Fitting a Helical Minibinder to a Bacilli Post-Transcriptional Regulator

A site that mixes oily and charged side chains poses a chemical problem: a binder has to cover the nonpolar groups while leaving each polar group with either water or a partner. The target here, a post-transcriptional regulator from Bacilli, offered such a site, formed by helices and neighboring loops. The starting minibinder had 80 residues and met it with two helices. All structures and binding changes described below came from computational modelling, and none was measured.

Target sequence: MVEERPIDEWRNKVEPVLLSKKREFEMFGYRGISCDDIWKCLKEKVWKHKRHFRLHEVVQDIFHLKIHTYMDYLSVNSLNKASKTKDDLMASIQAVMHQEKELKE

Starting binder sequence: SIEVIEELEEKLEIVEGIMYTLLQVLSAAFDYLDAAKKSGDPEGARAVFKAIRGLEKIFMKLSKIEEELEEELEEEEEEL

The two are predicted to dock like this:
Amino acid sequence: MVEERPIDEWRNKVEPVLLSKKREFEMFGYRGISCDDIWKCLKEKVWKHKRHFRLHEVVQDIFHLKIHTYMDYLSVNSLNKASKTKDDLMASIQAVMHQEKELKE
Amino acid sequence: SIEVIEELEEKLEIVEGIMYTLLQVLSAAFDYLDAAKKSGDPEGARAVFKAIRGLEKIFMKLSKIEEELEEELEEEEEEL
Repeated sequence: MVEERPIDEWRNKVEPVLLSKKREFEMFGYRGISCDDIWKCLKEKVWKHKRHFRLHEVVQDIFHLKIHTYMDYLSVNSLNKASKTKDDLMASIQAVMHQEKELKE
Repeated sequence: SIEVIEELEEKLEIVEGIMYTLLQVLSAAFDYLDAAKKSGDPEGARAVFKAIRGLEKIFMKLSKIEEELEEELEEEEEEL
């Protein structure tokens, strides 16, 4: 049975997938990012035009979320997260952007 | 054909069932990782972390298989 659900009904079911993405971002040096922060980013950047989702769609979108997409979301929304540990967050962003640039060379 | 559609639907049900089970296993693995960290068991935490990485890879592959099966099912249904 292929089930489509409203996105918010998936939230608790895919918590372990969100935890996986959070850990990925933490490997890039980000602290203070919660699963809810990642969820909000996906809803605003990825899922704004669709109301019902299947499990594999939600899982794939979470896994495909890139750090630069999340950082673009933060810069557009000027979020409390950045102001909470602003210096650490800005340093981490700059380090990630620098490392990504060197890898492409 | 109706027979191909039924076969694809059966495969989709199997893949989705596995993915639901995998969500439960992954959730339990993260719970165990947290418990291992709190009890000071770094060897156990590292083992579970490695298992979590493997489970994530399998989850990604299954989600791609389900996507491909859904595309095939939609194509078959449109030909009816």

The first variant carried Y20E in the binder's first helix. Relative to the starting design, which served as the working design, it made the predicted interaction much weaker. Tyr20 had rested against the target's Trp10 and Leu55, whereas the glutamate variant could not be placed reliably. A carboxylate was probably a poor substitute for a ring on that nonpolar surface.

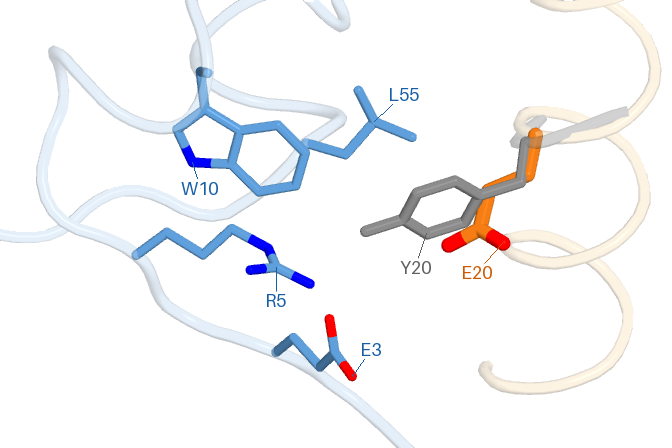
Y20E, overlaid on the earlier design's pose, near target Glu3, Arg5, Trp10 and Leu55, with the old side chain in gray, the new one in orange and target residues in blue. Here and below, any dashes link polar atoms that lie close in one sampled model; only those that persist from model to model count as bonds in the text.

M60W, in the second helix, yielded a binder expected to grip the target less firmly than the working design. Met60 had lain against target Phe63 and His64. The variant's binding mode was uncertain, but a rigid indole may have been too bulky to replace a flexible chain.

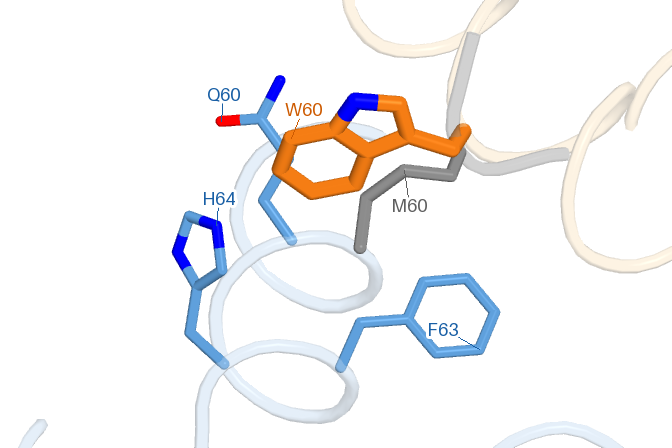
M60W with target Gln60, Phe63 and His64.

After M60N, the binder showed a large predicted loss in affinity. Again no dependable complex emerged. Asparagine is short and polar, and perhaps could not reach over target Phe63 as methionine had.

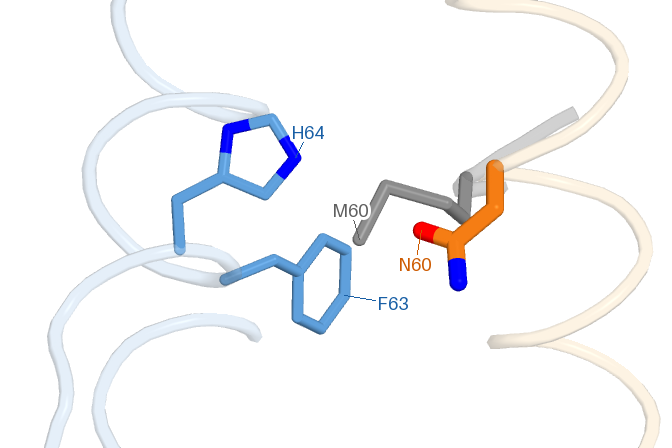
M60N, overlaid on the earlier pose, near target Phe63 and His64.

Together, L12F, E16L, E56W and E67N made the modelled interaction far weaker. Binder Leu12 and Glu16 had touched target Val2, Glu56 had formed a hydrogen bond to Ser20 and a salt bridge with Arg23, and Glu67 had hydrogen-bonded to Gln60. With no trustworthy structure, the loss could not be assigned to any one edit.

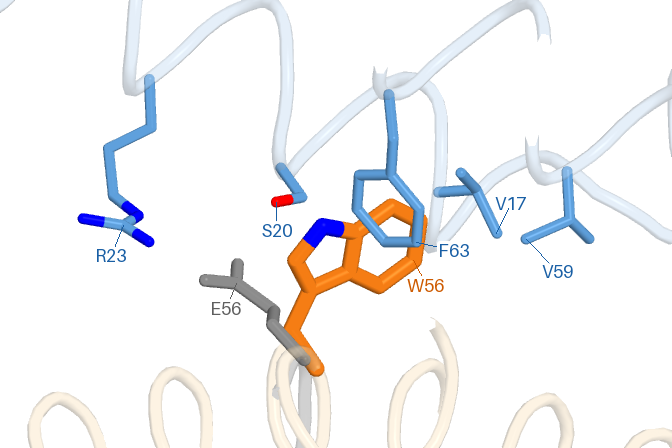
E56W, overlaid on the earlier pose, near target Val17, Ser20, Arg23, Val59 and Phe63.

The combination of E16L, L23A, F49Y and E56P yielded a binder predicted to hold the target much less firmly. Its placement was unresolved. The original residues had met target Val2, Leu55, Arg23 and Ser20. Alanine offers less packing surface than leucine, and proline disrupts helical hydrogen bonding, but neither effect was isolated.

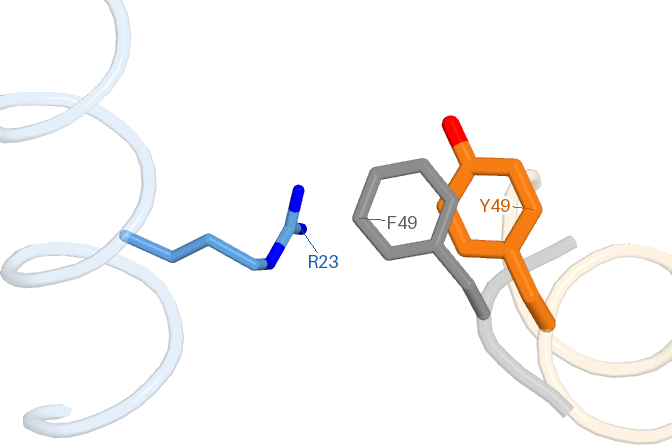
F49Y, overlaid on the earlier pose, near target Arg23.

After F59M, the binder showed a computed gain in affinity, and this variant became the working design. In the second helix, Phe59 had contacted target Val17, Val59 and Phe63. Met59 kept only Val59, and binder Met19 lost touch with target His56. These contacts did not explain the gain, although a flexible side chain may have let the helices settle more comfortably.

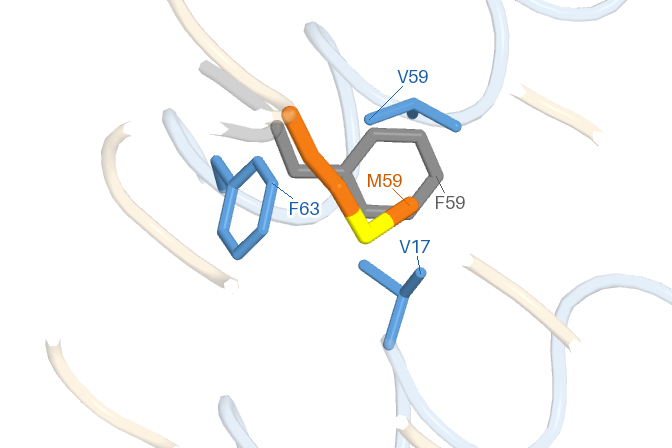
F59M with target Val17, Val59 and Phe63.

Relative to the new working design, F30Y weakened the predicted interaction. Phe30, in the first helix, had covered target Pro16, Leu19, Ser20 and Arg23. Tyrosine stayed against Pro16 and Leu19 and hydrogen-bonded to the side chain and backbone of Ser20, but no longer met Arg23. The new bonds apparently did not repay the cost of accommodating a longer side chain.

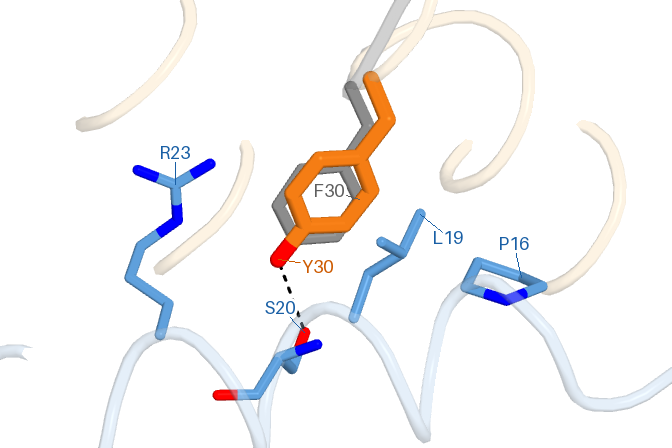
F30Y with target Pro16, Leu19, Ser20 and Arg23.

F30Q, F49T, M60F and K64E together gave a binder with a far looser predicted grip and no well-defined position on the target. The edits removed the rings that had met target Arg23, put a ring where methionine had touched Phe63, and reversed a charge at the fringe of Gln60. Their separate effects remained unknown.

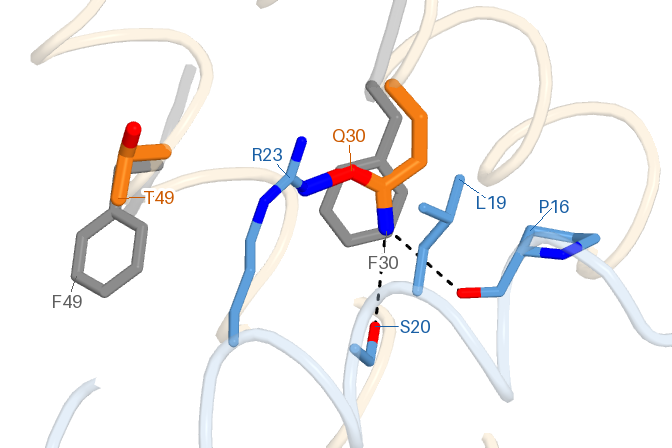
F30Q and F49T with target Pro16, Leu19, Ser20 and Arg23.

After S63E, the modelled affinity fell sharply. Binder Ser63, in the second helix, had sat against target His56 and Gln60, making a backbone hydrogen bond with the latter. The variant could not be docked with confidence. Such a close approach probably left little room for a longer, charged side chain.

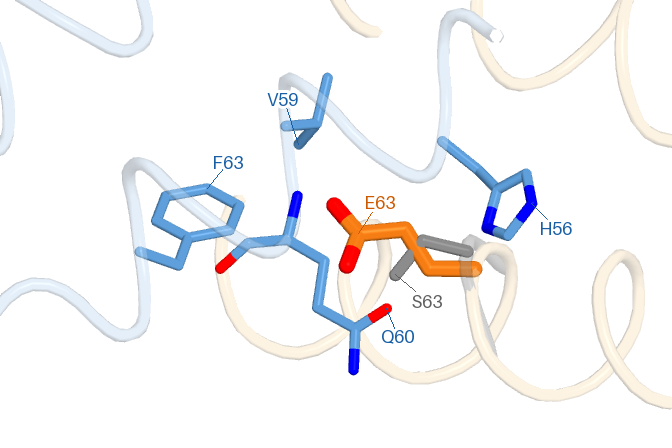
S63E with target His56, Val59, Gln60 and Phe63.

Relative to the working design, E67Y made the predicted interaction neither stronger nor weaker, and it was not kept. Glu67 had touched target His56 and hydrogen-bonded to Gln60, while tyrosine only grazed His56. That hydrogen bond therefore seemed to be worth little.

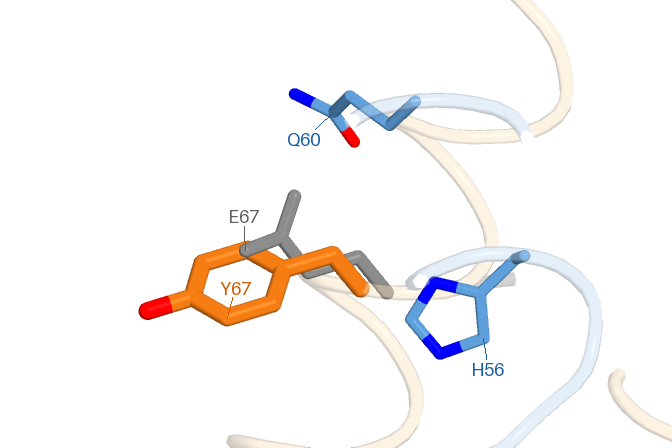
E67Y with target His56 and Gln60.

L23F yielded a binder expected to grip much less firmly. Leu23, in the first helix, had contacted target Leu55, and phenylalanine also reached Lys13, Val17 and Val59. Elsewhere, binder Glu16 left Val2, Glu70 traded packing against His56 for Val2, and Glu74 paired with Arg54. These shifts suggested that the larger ring gained its contacts by displacing the binder.

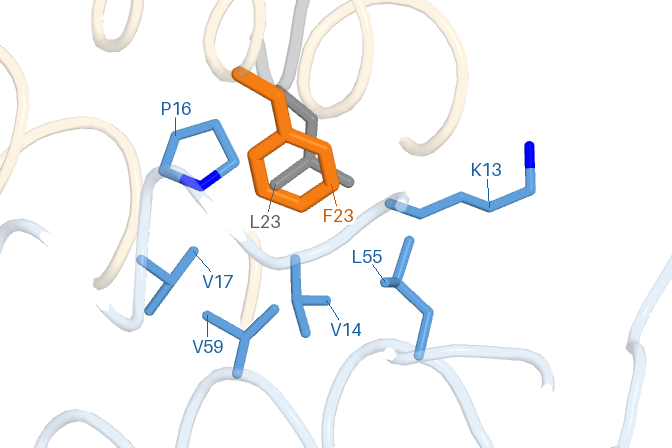
L23F with target Lys13, Val14, Pro16, Val17, Leu55 and Val59.

After L12E, the binder showed a large predicted gain in affinity, and the edit joined F59M in the working design. Leu12, early in the first helix, had touched target Val2. Glutamate instead formed a salt bridge with Arg54 in a target loop. Binder Glu66 also paired with that arginine and Tyr20 reached Lys13, though Glu70 lost its packing against His56. Charge complementarity around Arg54 was the likeliest source of the gain.

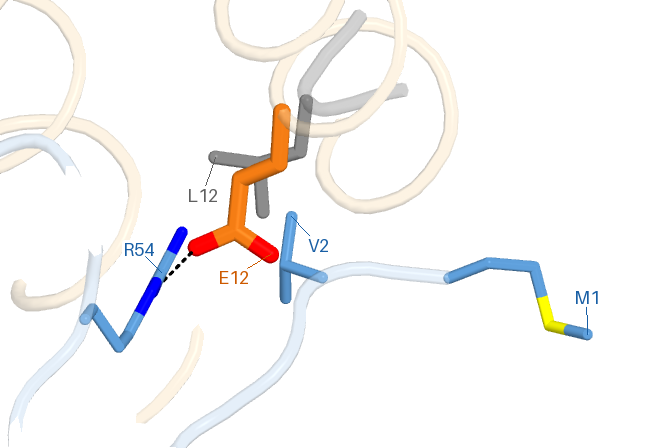
L12E with target Met1, Val2 and Arg54.

Relative to this working design, E12K, E16T, L33A and E67D together weakened the computed interaction. Lys12 brought a positive charge near target Arg54, and the bridges from binder positions 12 and 66 both disappeared. Thr16 only brushed Val2 and Leu55, Ala33 and Phe30 were out of contact with Arg23, and Asp67 hydrogen-bonded to His56 and Gln60. Repulsion at Arg54 was a plausible contributor, but the edits were not separated.

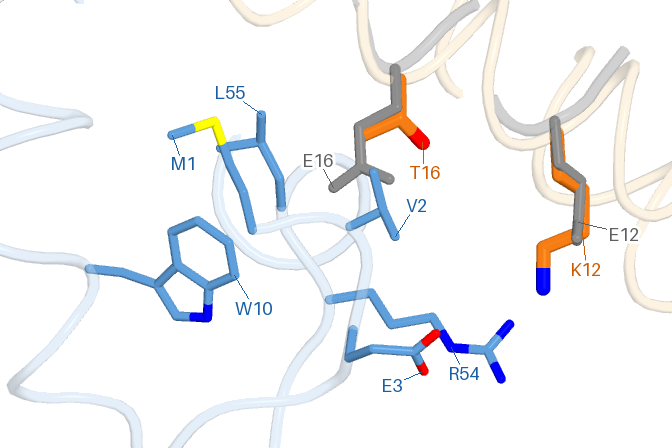
E16T and E12K with target Met1, Val2, Glu3, Trp10, Arg54 and Leu55.

Y20D yielded a binder with a looser predicted grip. Tyr20 had lain against target Trp10, Lys13 and Leu55, whereas aspartate made only a salt bridge with Lys13. Binder Glu66 lost its bridge to Arg54, while Leu23 and Glu70 gained contact with Lys13 and His56, respectively. As with glutamate earlier, an acid seemed unable to replace the ring's nonpolar coverage, even when it found a charged partner.

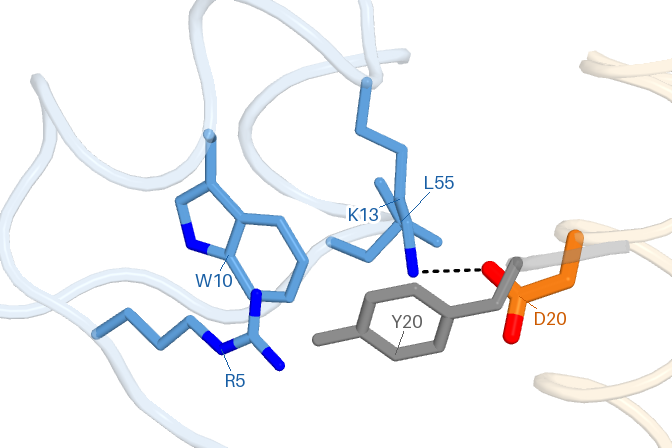
Y20D with target Arg5, Trp10, Lys13 and Leu55.

After E67T, the predicted affinity was on a par with that of the working design, which was retained. Glu67 by now only skimmed target His56 and Gln60. Threonine hydrogen-bonded to His56, and binder Tyr20 slipped away from Lys13. Position 67 again appeared tolerant.

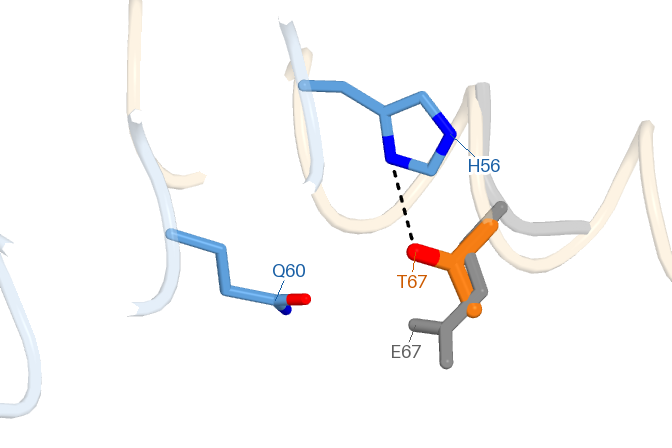
E67T with target His56 and Gln60.

Relative to the working design, E66I made the modelled interaction weaker. Glu66, in the second helix, had contacted target His56 and bridged to Arg54, but isoleucine kept only His56. Among smaller shifts, binder Phe30 left Arg23 and Ser63 hydrogen-bonded to the backbone of His56. A branched hydrocarbon probably suited the surroundings of Arg54 less well than an acid.

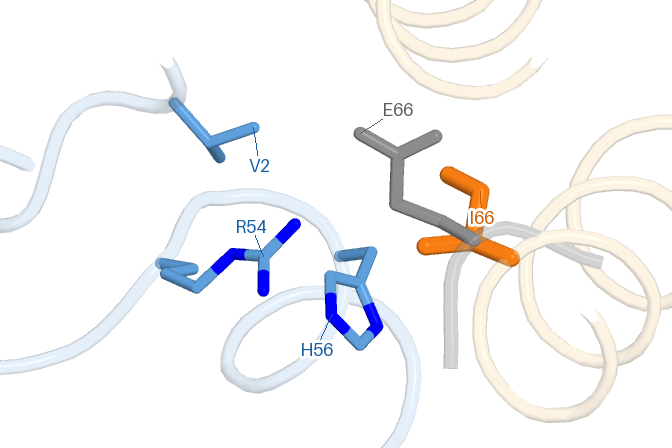
E66I with target Val2, Arg54 and His56.

E16N, M19L, F30H and M60Q together yielded a binder predicted to grip more firmly, and all were carried forward. Asn16 stayed against target Val2, and Leu19 met His56 where methionine had met Leu55 and Val59. His30 gave up Arg23 but still covered Pro16, Leu19 and Ser20, adding hydrogen bonds to Ser20 and the Pro16 backbone. Gln60 preserved methionine's contact with target Phe63. Elsewhere, binder Glu12 touched Val2, Glu70 regained His56, and Glu66 lost its bridge to Arg54.

No single edit could take the credit. Histidine may have supplied hydrogen bonds more compactly than tyrosine, and glutamine is closer to methionine in length than asparagine is.

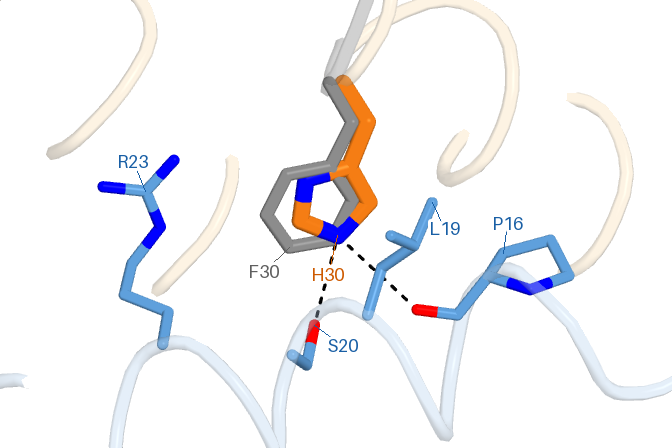
F30H with target Pro16, Leu19, Ser20 and Arg23.

After E70Q, the expected affinity was essentially unchanged, and the edit was not kept. Glu70, in the second helix, had bridged to target Arg54 and hydrogen-bonded to His56, but also lay near the like charge of Glu57. Glutamine hydrogen-bonded to Arg54 and no longer met His56. Relief from repulsion may have offset the lost attraction.

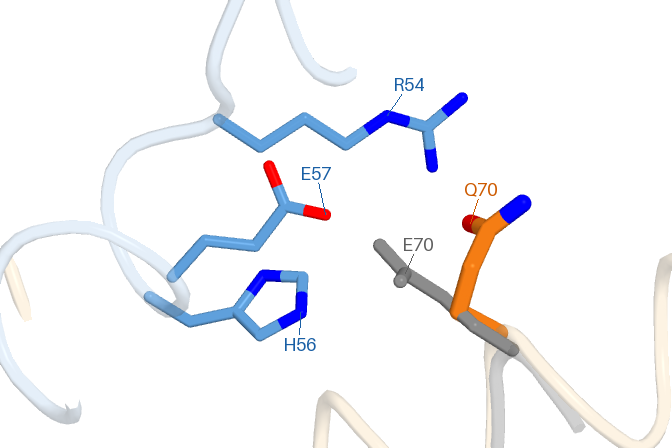
E70Q with target Arg54, His56 and Glu57.

The best design overall thus carried L12E, E16N, M19L, F30H, F59M and M60Q. It was predicted to bind far better than the starting design, with a confidently modelled interface.

Final binder sequence: SIEVIEELEEKEEIVNGILYTLLQVLSAAHDYLDAAKKSGDPEGARAVFKAIRGLEKIMQKLSKIEEELEEELEEEEEEL

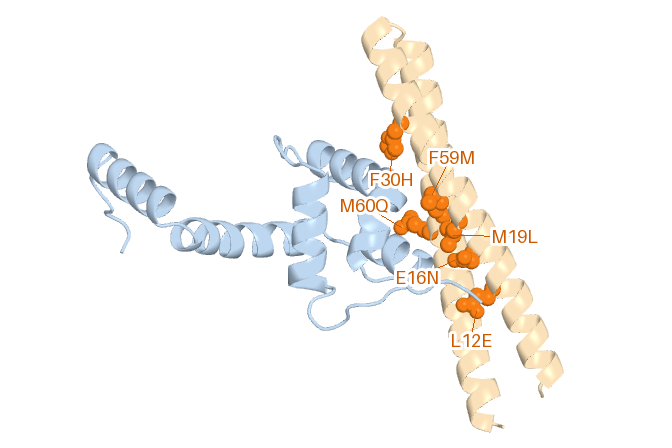
The final complex, with the target in pale blue, the binder in pale orange and the side chains that differ from the start as orange spheres.

Taken together, the predictions favored a binder that covered the target's nonpolar surface without crowding it. In the first helix, they preferred tyrosine to an acid at position 20, against target Trp10 and Leu55, and leucine to phenylalanine at position 23, against Leu55. At position 30, over target Pro16 and Ser20, phenylalanine fared better than tyrosine, and histidine was part of an improved combination.

In the second helix, the predictions favored flexible methionine over phenylalanine at position 59 and a small serine at 63, close to target His56 and Gln60. Position 60, facing target Phe63, accepted methionine or, alongside other edits, glutamine, but fared poorly with tryptophan or asparagine. Binder Phe49 and Glu56 remained against target Arg23 and Ser20, respectively, though neither was varied alone.

Around target Arg54, the predictions favored glutamate at binder position 12, and glutamate over isoleucine at 66, even though the latter's salt bridge was absent from the final model. Position 70 accepted glutamine, and position 67 accepted quite different side chains. The features they suggested avoiding were acids at positions 20 and 63, large rings at 23 and 60, and probably positive charge beside Arg54.